The target was a DUF3022 domain-containing protein from Burkholderia.

Target sequence: MAILSLLRQRKEKGRMPGISLQELAFAYRAGERCEIWAVECATESRPVWTVEVVLFDDKKSFSLQGQRGAQRTWRDFDRVASVLKETCPGLTEIKVKFANSPNNGGQQKVSENEQ

Starting nanobody sequence: EVQLVESGGGVVQPGRSLRLSCAASGFTFSDYRMHWVRQAPGKGLEWIGNINTDGSTNYNPSLKSLVTISRDDSTNTLYLQMNSLRAEDTAIYYCARGSLLALLAGEGYWGKGTLVTVSS

This is the structural model for those sequences.
Amino acid sequence: MAILSLLRQRKEKGRMPGISLQELAFAYRAGERCEIWAVECATESRPVWTVEVVLFDDKKSFSLQGQRGAQRTWRDFDRVASVLKETCPGLTEIKVKFANSPNNGGQQKVSENEQ
Amino acid sequence: EVQLVESGGGVVQPGRSLRLSCAASGFTFSDYRMHWVRQAPGKGLEWIGNINTDGSTNYNPSLKSLVTISRDDSTNTLYLQMNSLRAEDTAIYYCARGSLLALLAGEGYWGKGTLVTVSS
Repeated sequence: MAILSLLRQRKEKGRMPGISLQELAFAYRAGERCEIWAVECATESRPVWTVEVVLFDDKKSFSLQGQRGAQRTWRDFDRVASVLKETCPGLTEIKVKFANSPNNGGQQKVSENEQ
Repeated sequence: EVQLVESGGGVVQPGRSLRLSCAASGFTFSDYRMHWVRQAPGKGLEWIGNINTDGSTNYNPSLKSLVTISRDDSTNTLYLQMNSLRAEDTAIYYCARGSLLALLAGEGYWGKGTLVTVSS
């Protein structure tokens, strides 16, 4: 059985690739150099938070996704910070992007499913 | 045309050691961090470790005492030494070039893999 992540490549065509919390933890332990962003996104009700990971070396970006490949969202920023600190022990810095215009910082709207 | 070709797999008894090789071509091997990844039957991908251009290594903590990664830039070859092999080490073993996050997302450059079967 060919064990490439071909399913991810095929399913991710045309959008930002996704990673799970487990994959982020794995990469962090492996010394991956990256920036972690908490991004505030507009919804029809109150805003939600998402997480993006940007690689230092090749500028690729990844969205943090849940079990079904949908982007993970949080209502509260302190929950995002707690999850990231648990996932990446020793993390000292994250970057924040607020929703401050109708363009919402250029981000696509996210599903309203939340934790 | 980046090519990565793993070799050295096969059937081996528990408790034995095995060394896998990865021949690299089509790029300046000494400029790149390289990874070993494996996948056991019915399981997801498991990162084994990497080796940086300066020779320093990082390992999956669950495998740290069992594996050693080395590189020979003069022969463009990456190595994985595995000791005290167990049945759960049965897997297809891949070498790969790229950032770990890109590799986990299905990007980057992968070899076709070499099968290691640990069976008594």

All structures and binding changes described here were computed by a model assessing predicted interfaces, and none was measured.

Under L101->V + A105->E, binding to the target was predicted to be worse than for the starting design. Both positions lay in the binder's CDR3, where L101 had packed against target I19, A27, E32, L55 and F62, and A105 had rested on F62. The edited binder could not be placed reliably. A shorter side chain may have underfilled this mostly hydrophobic patch, and a carboxylate may have been costly to bury beside it, but the effects were not separated. The start remained the running best.

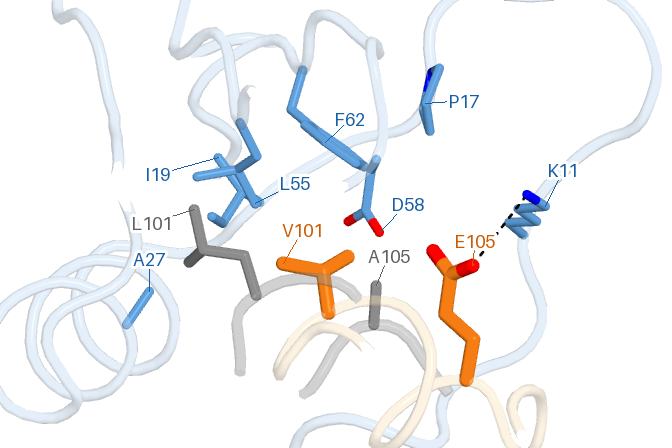
L101->V + A105->E near target I19, A27, L55 and F62, with old side chains in gray, new ones in orange and target residues in blue. Each close-up shows one of several predicted models, with close polar atoms joined by dashes; only those that persist from model to model count as bonds in the text.

With S99->G, predicted binding was probably indistinguishable from the running best. This CDR3 serine had only grazed target E32, L55 and D58, and glycine still brushed E32 and D58. The binder shifted, so that its R33 formed a salt bridge with target D57 and its L104 reached target F26, while its N58 and P61 left target A30 and R29, respectively. These gains and losses may have cancelled out. The edit was not kept.

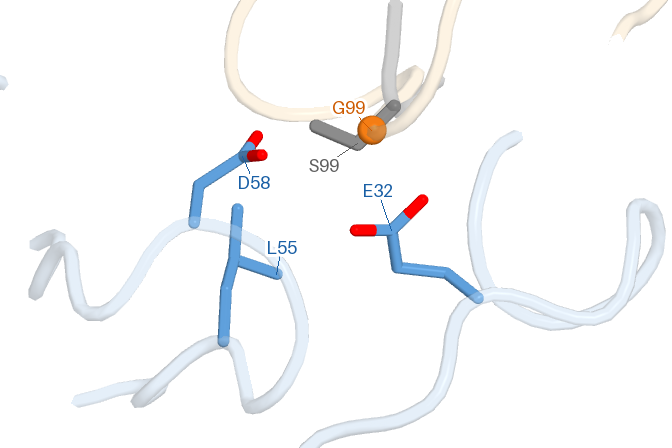
S99->G beside target E32, L55 and D58.

Predicted affinity for the target after L104->P was reduced. In CDR3, L104 had lain against E23 on a target helix, and with proline no dependable binding mode emerged. Proline shortens the side chain's reach, removes the backbone NH and restricts the loop's shape, any of which could have unsettled the interface. Leucine stayed.

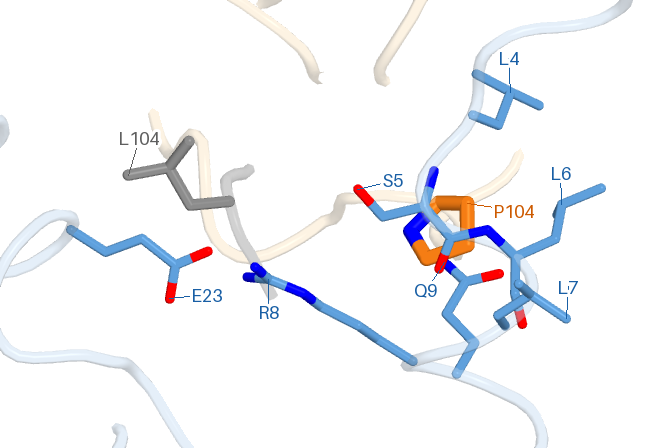
L104->P laid onto the earlier design's pose, with target L4, L7, R8 and E23.

Under L101->I + A105->P, modelled binding was worse. Binder L101 and A105 had both met target F62, with the leucine also reaching I19, A27, E32 and L55, but the new complex was too uncertain to assign contacts. Isoleucine keeps leucine's size and hydrophobicity while branching closer to the backbone, so it may have fitted the patch less well. Proline could equally have distorted CDR3. Neither edit was carried forward.

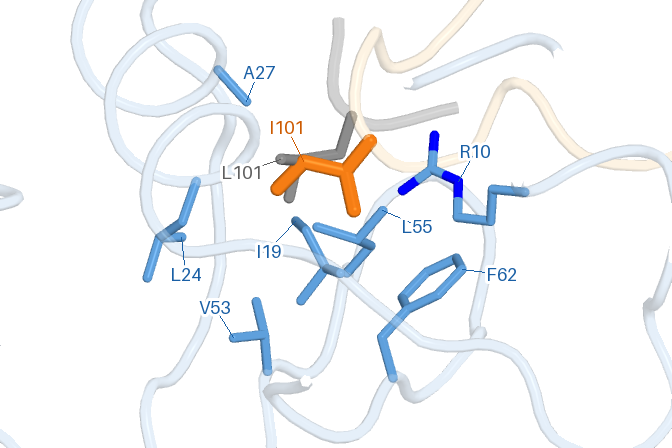
L101->I among target I19, A27, V53, L55 and F62.

L100->N gave a design predicted to be looser than the running best. In CDR3, L100 had packed on target A27 and made a backbone hydrogen bond to target E32. Asparagine could in principle preserve a backbone bond, yet the model found no convincing placement for this design. Since the edit came alone, it suggested that the nonpolar side chain mattered in its own right, perhaps by holding the backbone in position. L100 was retained.

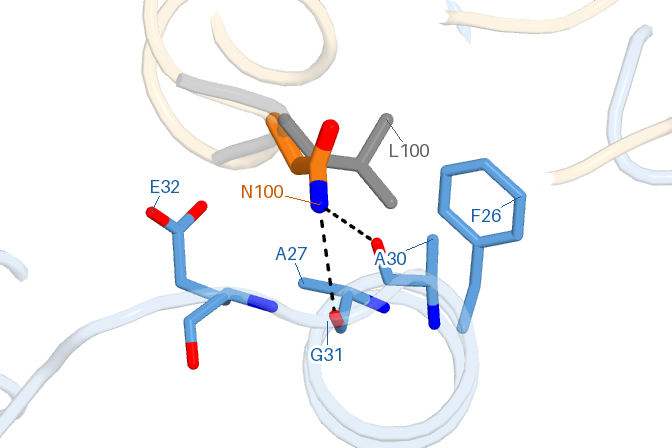
L100->N near target F26, A27, A30 and E32.

Computed affinity after L104->H + A105->Y was reduced. The edits put rings where the binder's leucine had met target E23 and its alanine had met target F62, and the resulting orientation was unresolved. Tyrosine may have been too large for a site that had held a methyl group, or histidine may have replaced leucine's nonpolar surface poorly. The pair was dropped.

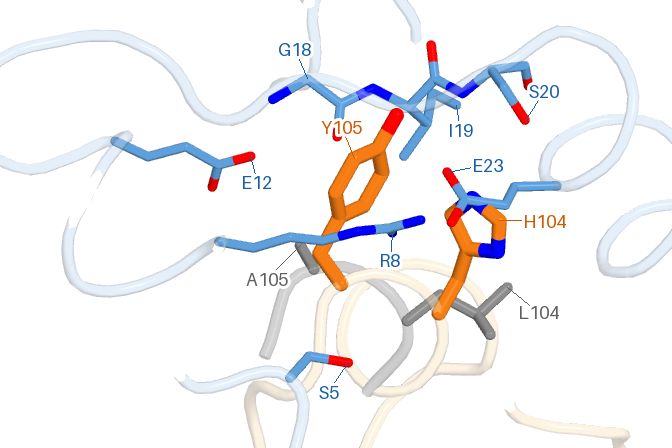
L104->H + A105->Y superimposed on the earlier design's pose, with target R8, I19, S20 and E23.

Under L104->K + G106->R, binding was expected to be worse. Binder L104 had packed on target E23, whereas G106, further along CDR3, had made no lasting contact. Lysine might seem a natural partner for the glutamate, but no trustworthy structure emerged to show a salt bridge. Lost leucine packing, added positive charge and lost glycine flexibility were all possible causes. The running best did not change.

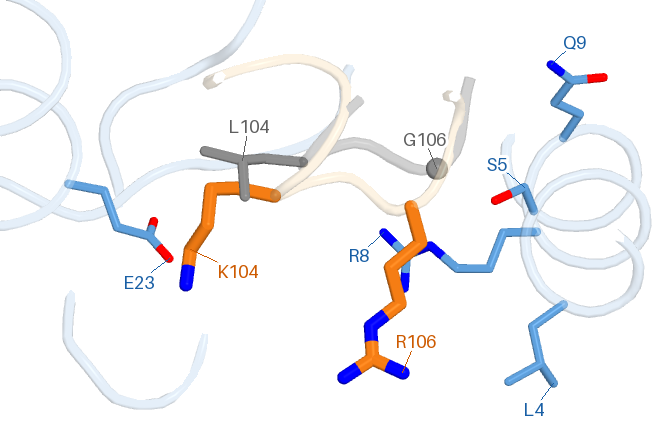
L104->K + G106->R with target L4, S5, R8, Q9 and E23.

With L100->F + E107->D, the model pointed to looser binding than the running best. Binder L100 had engaged target A27 and E32, and E107, late in CDR3, had formed a salt bridge with target K60. Both edits preserved chemical class while altering geometry, and the binder no longer settled into a clear position. The ring may have crowded the target helix, or the shorter acid may have fallen short of K60. Both edits were left behind.

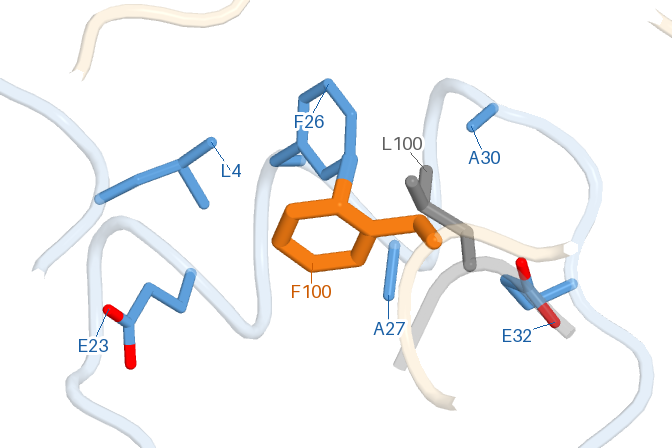
L100->F beside target E23, F26, A27, A30 and E32.

Predicted affinity after A102->L was greatly improved. This CDR3 alanine had only skimmed target K60 and F62, whereas leucine packed against target L55, D58 and K60. The longer side chain appeared to fill unused space beside binder L101, covering hydrophobic surface and the aliphatic parts of the charged residues. Contacts also appeared elsewhere: binder R33 hydrogen-bonded to the backbone of target A30, framework W47 packed on target R29, and binder S99 hydrogen-bonded to target E32. This suggested a closer fit across the interface, and the design became the running best.

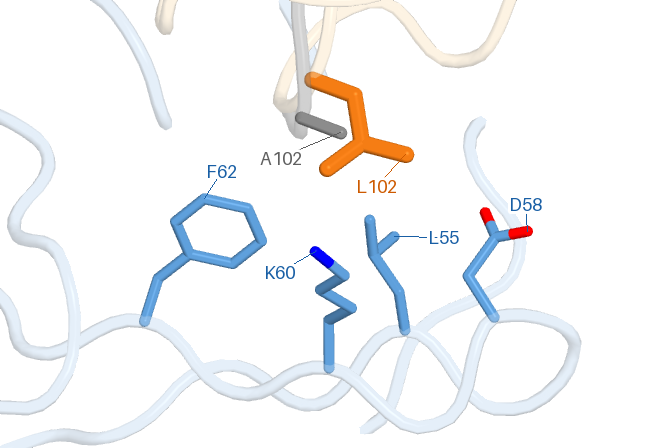
A102->L with target L55, D58, K60 and F62.

Under L101->F, computed binding was far worse. In the running best, binder L101 had sat among target I19, A27, L55 and F62, spanning helix and strands. With phenylalanine, the complex could not be modelled with confidence. Although extra bulk had helped at neighbouring position 102, this site seemed already well filled. Together with the valine and isoleucine designs, the result pointed to a need for leucine's shape as well as its hydrophobicity. The edit was discarded.

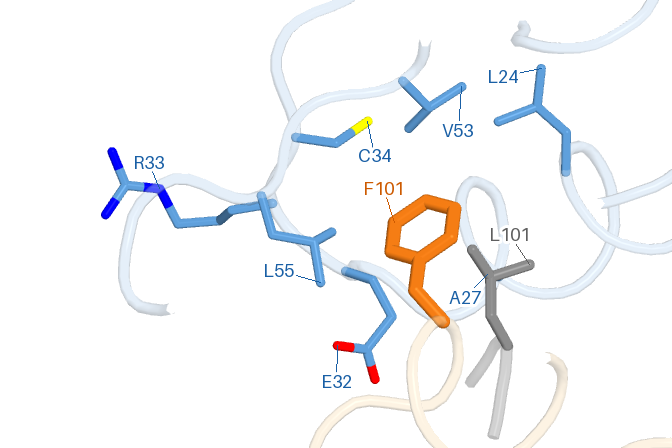
L101->F among target L24, A27, E32, V53 and L55.

S99->N + L102->D was, by prediction, probably indistinguishable from the running best. Binder N99 kept the hydrogen bond to target E32 and added packing on E32 and L55. Binder D102 gave up leucine's packing on target L55 and D58 and formed a salt bridge with target K60, but also sat close to the like charge of D58. The new interactions may have offset the repulsion and lost packing, so neither edit could be called neutral alone. The running best kept S99 and L102.

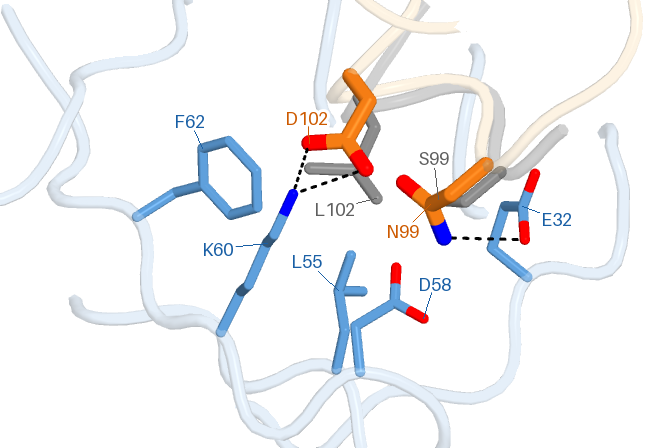
S99->N + L102->D near target E32, L55, D58 and K60.

Modelled affinity after S99->A + A105->G was greatly improved. Binder A99 lost serine's hydrogen bond and made only glancing contact with target E32, L55 and D58. Binder A105 had by then no stable contact, and glycine merely brushed target L6, L7 and R10. These local contacts did not explain the gain. Nearby, however, binder L101 added packing on target E23 and binder L102 on target F62, so the smaller residues may have let CDR3 seat its leucines better. Neither edit could be credited alone, and both joined A102->L in the running best.

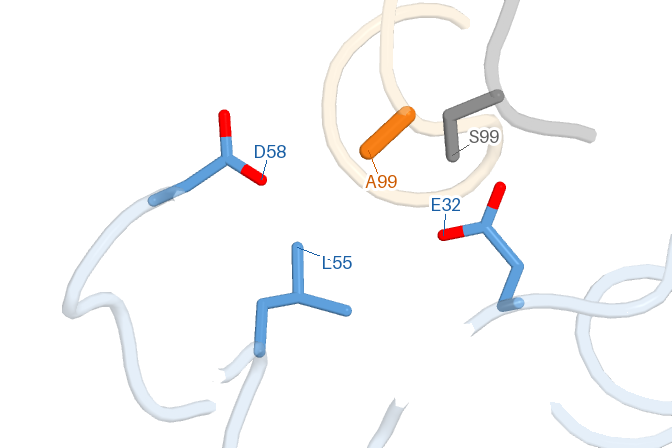
S99->A beside target E32, L55 and D58.

Under R33->N + L101->I, predicted binding was far worse. In the binder's CDR1, R33 had hydrogen-bonded to the backbone of target G31, which the shorter asparagine scarcely reached. Binder I101 retained target I19, A27 and F62 but lost E23 and L55. The binder also shifted, and framework W47 and P61 came away from target R29. The thinner packing was consistent with a preference for leucine at 101, although the lost CDR1 bond could also have been responsible. Neither edit was kept.

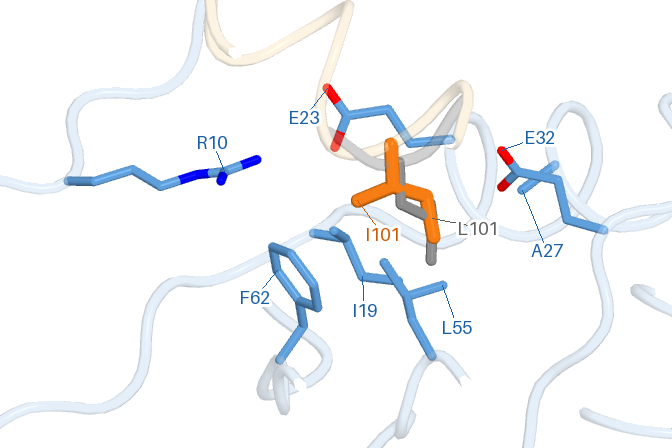
L101->I with target I19, E23, A27, L55 and F62.

With L100->F + L101->F, binding was predicted to be far looser than for the running best. Binder L100 had been packing on target F26 and E32 while keeping its backbone bond to E32, and L101 had filled the adjacent hydrophobic patch. The paired rings yielded no credible arrangement, plausibly because they crowded a close fit. L101->F had already been very damaging alone, so the share due to L100->F remained unknown. Both leucines stayed.

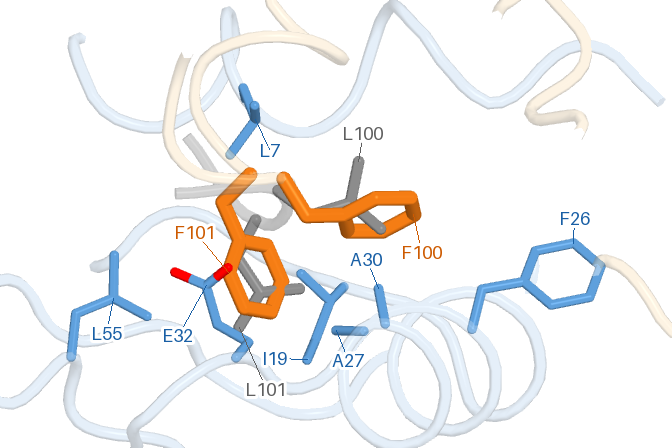
L100->F + L101->F among target I19, F26, A27, E32 and L55.

Expected affinity after L104->R was greatly reduced. Where the binder's leucine had simply packed on target E23, arginine formed a salt bridge with it, packed on target I19 and E23, and hydrogen-bonded to the backbone of target G18. Elsewhere, framework L45 lost target L6 and binder L102 lost target F62. The new polar contacts may not have repaid that lost hydrophobic packing and the cost of desolvating and ordering a long, charged side chain. The edit was not adopted.

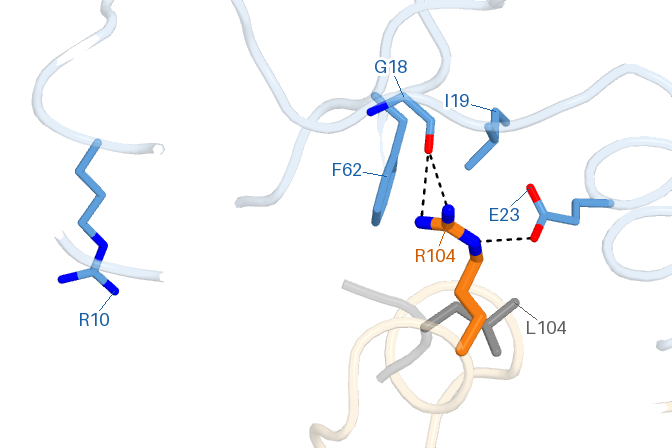
L104->R near target G18, I19, E23 and F62.

Under L100->N + G106->M, modelled binding was far worse. Binder L100 had engaged target F26 and E32, while G106 had lightly touched target L7. The edited binder's position was too doubtful to describe. Asparagine at 100 had already hurt alone and probably contributed again. Methionine may have added crowding or restricted the loop, but its effect was not isolated. The running best stood.

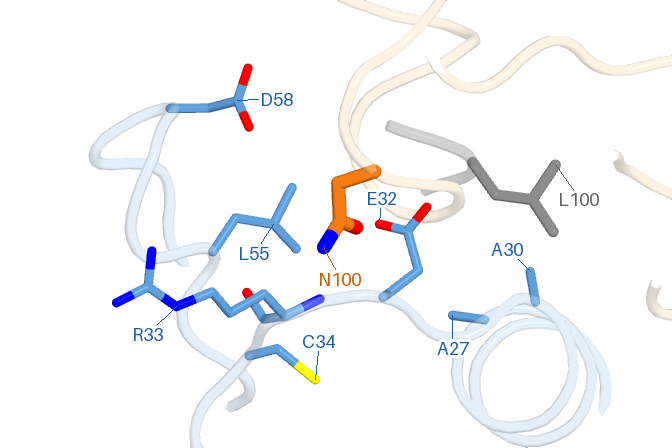
L100->N overlaid on the earlier design's pose, with target A27, A30, E32 and L55.

The best design overall carried S99->A + A102->L + A105->G. It was predicted to bind far better than the start, with moderate confidence in the modelled interface.

Final sequence: EVQLVESGGGVVQPGRSLRLSCAASGFTFSDYRMHWVRQAPGKGLEWIGNINTDGSTNYNPSLKSLVTISRDDSTNTLYLQMNSLRAEDTAIYYCARGALLLLLGGEGYWGKGTLVTVSS

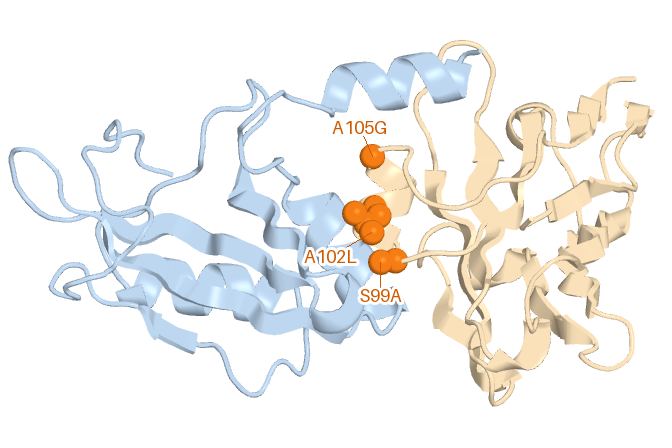
The whole final complex, with the target in pale blue, the binder in pale orange and the side chains changed by S99->A + A102->L + A105->G as orange spheres.

The predictions favored a binder whose CDR3 laid leucines across the target's helix and strands: L100 on target F26 and E32, with a backbone bond to E32; L101 among I19, E23, A27, L55 and F62; L102 on L55, D58 and F62; and L104 on E23. Position 102 rewarded growth from alanine and tolerated aspartate alongside N99, while small residues at 99 and 105 were favored as a pair.

Around that core, binder E107 paired with target K60, and binder R33 and N50 hydrogen-bonded to the backbone of target G31 and A30, respectively. Binder W47, N58, N60 and P61 covered the helix face bearing target F26, R29 and A30, while binder L45 and W110 met target L6 and I3. None of these supporting positions was edited alone.

The clearest things to avoid were asparagine at 100, phenylalanine at 101, and proline or arginine at 104. Beta-branched residues at 101 and larger residues at 100, 105 or 106 also fared poorly, though only in combined edits. Overall, the predictions favored preserving closely fitted leucine packing, with small neighbours, over adding rings or charges.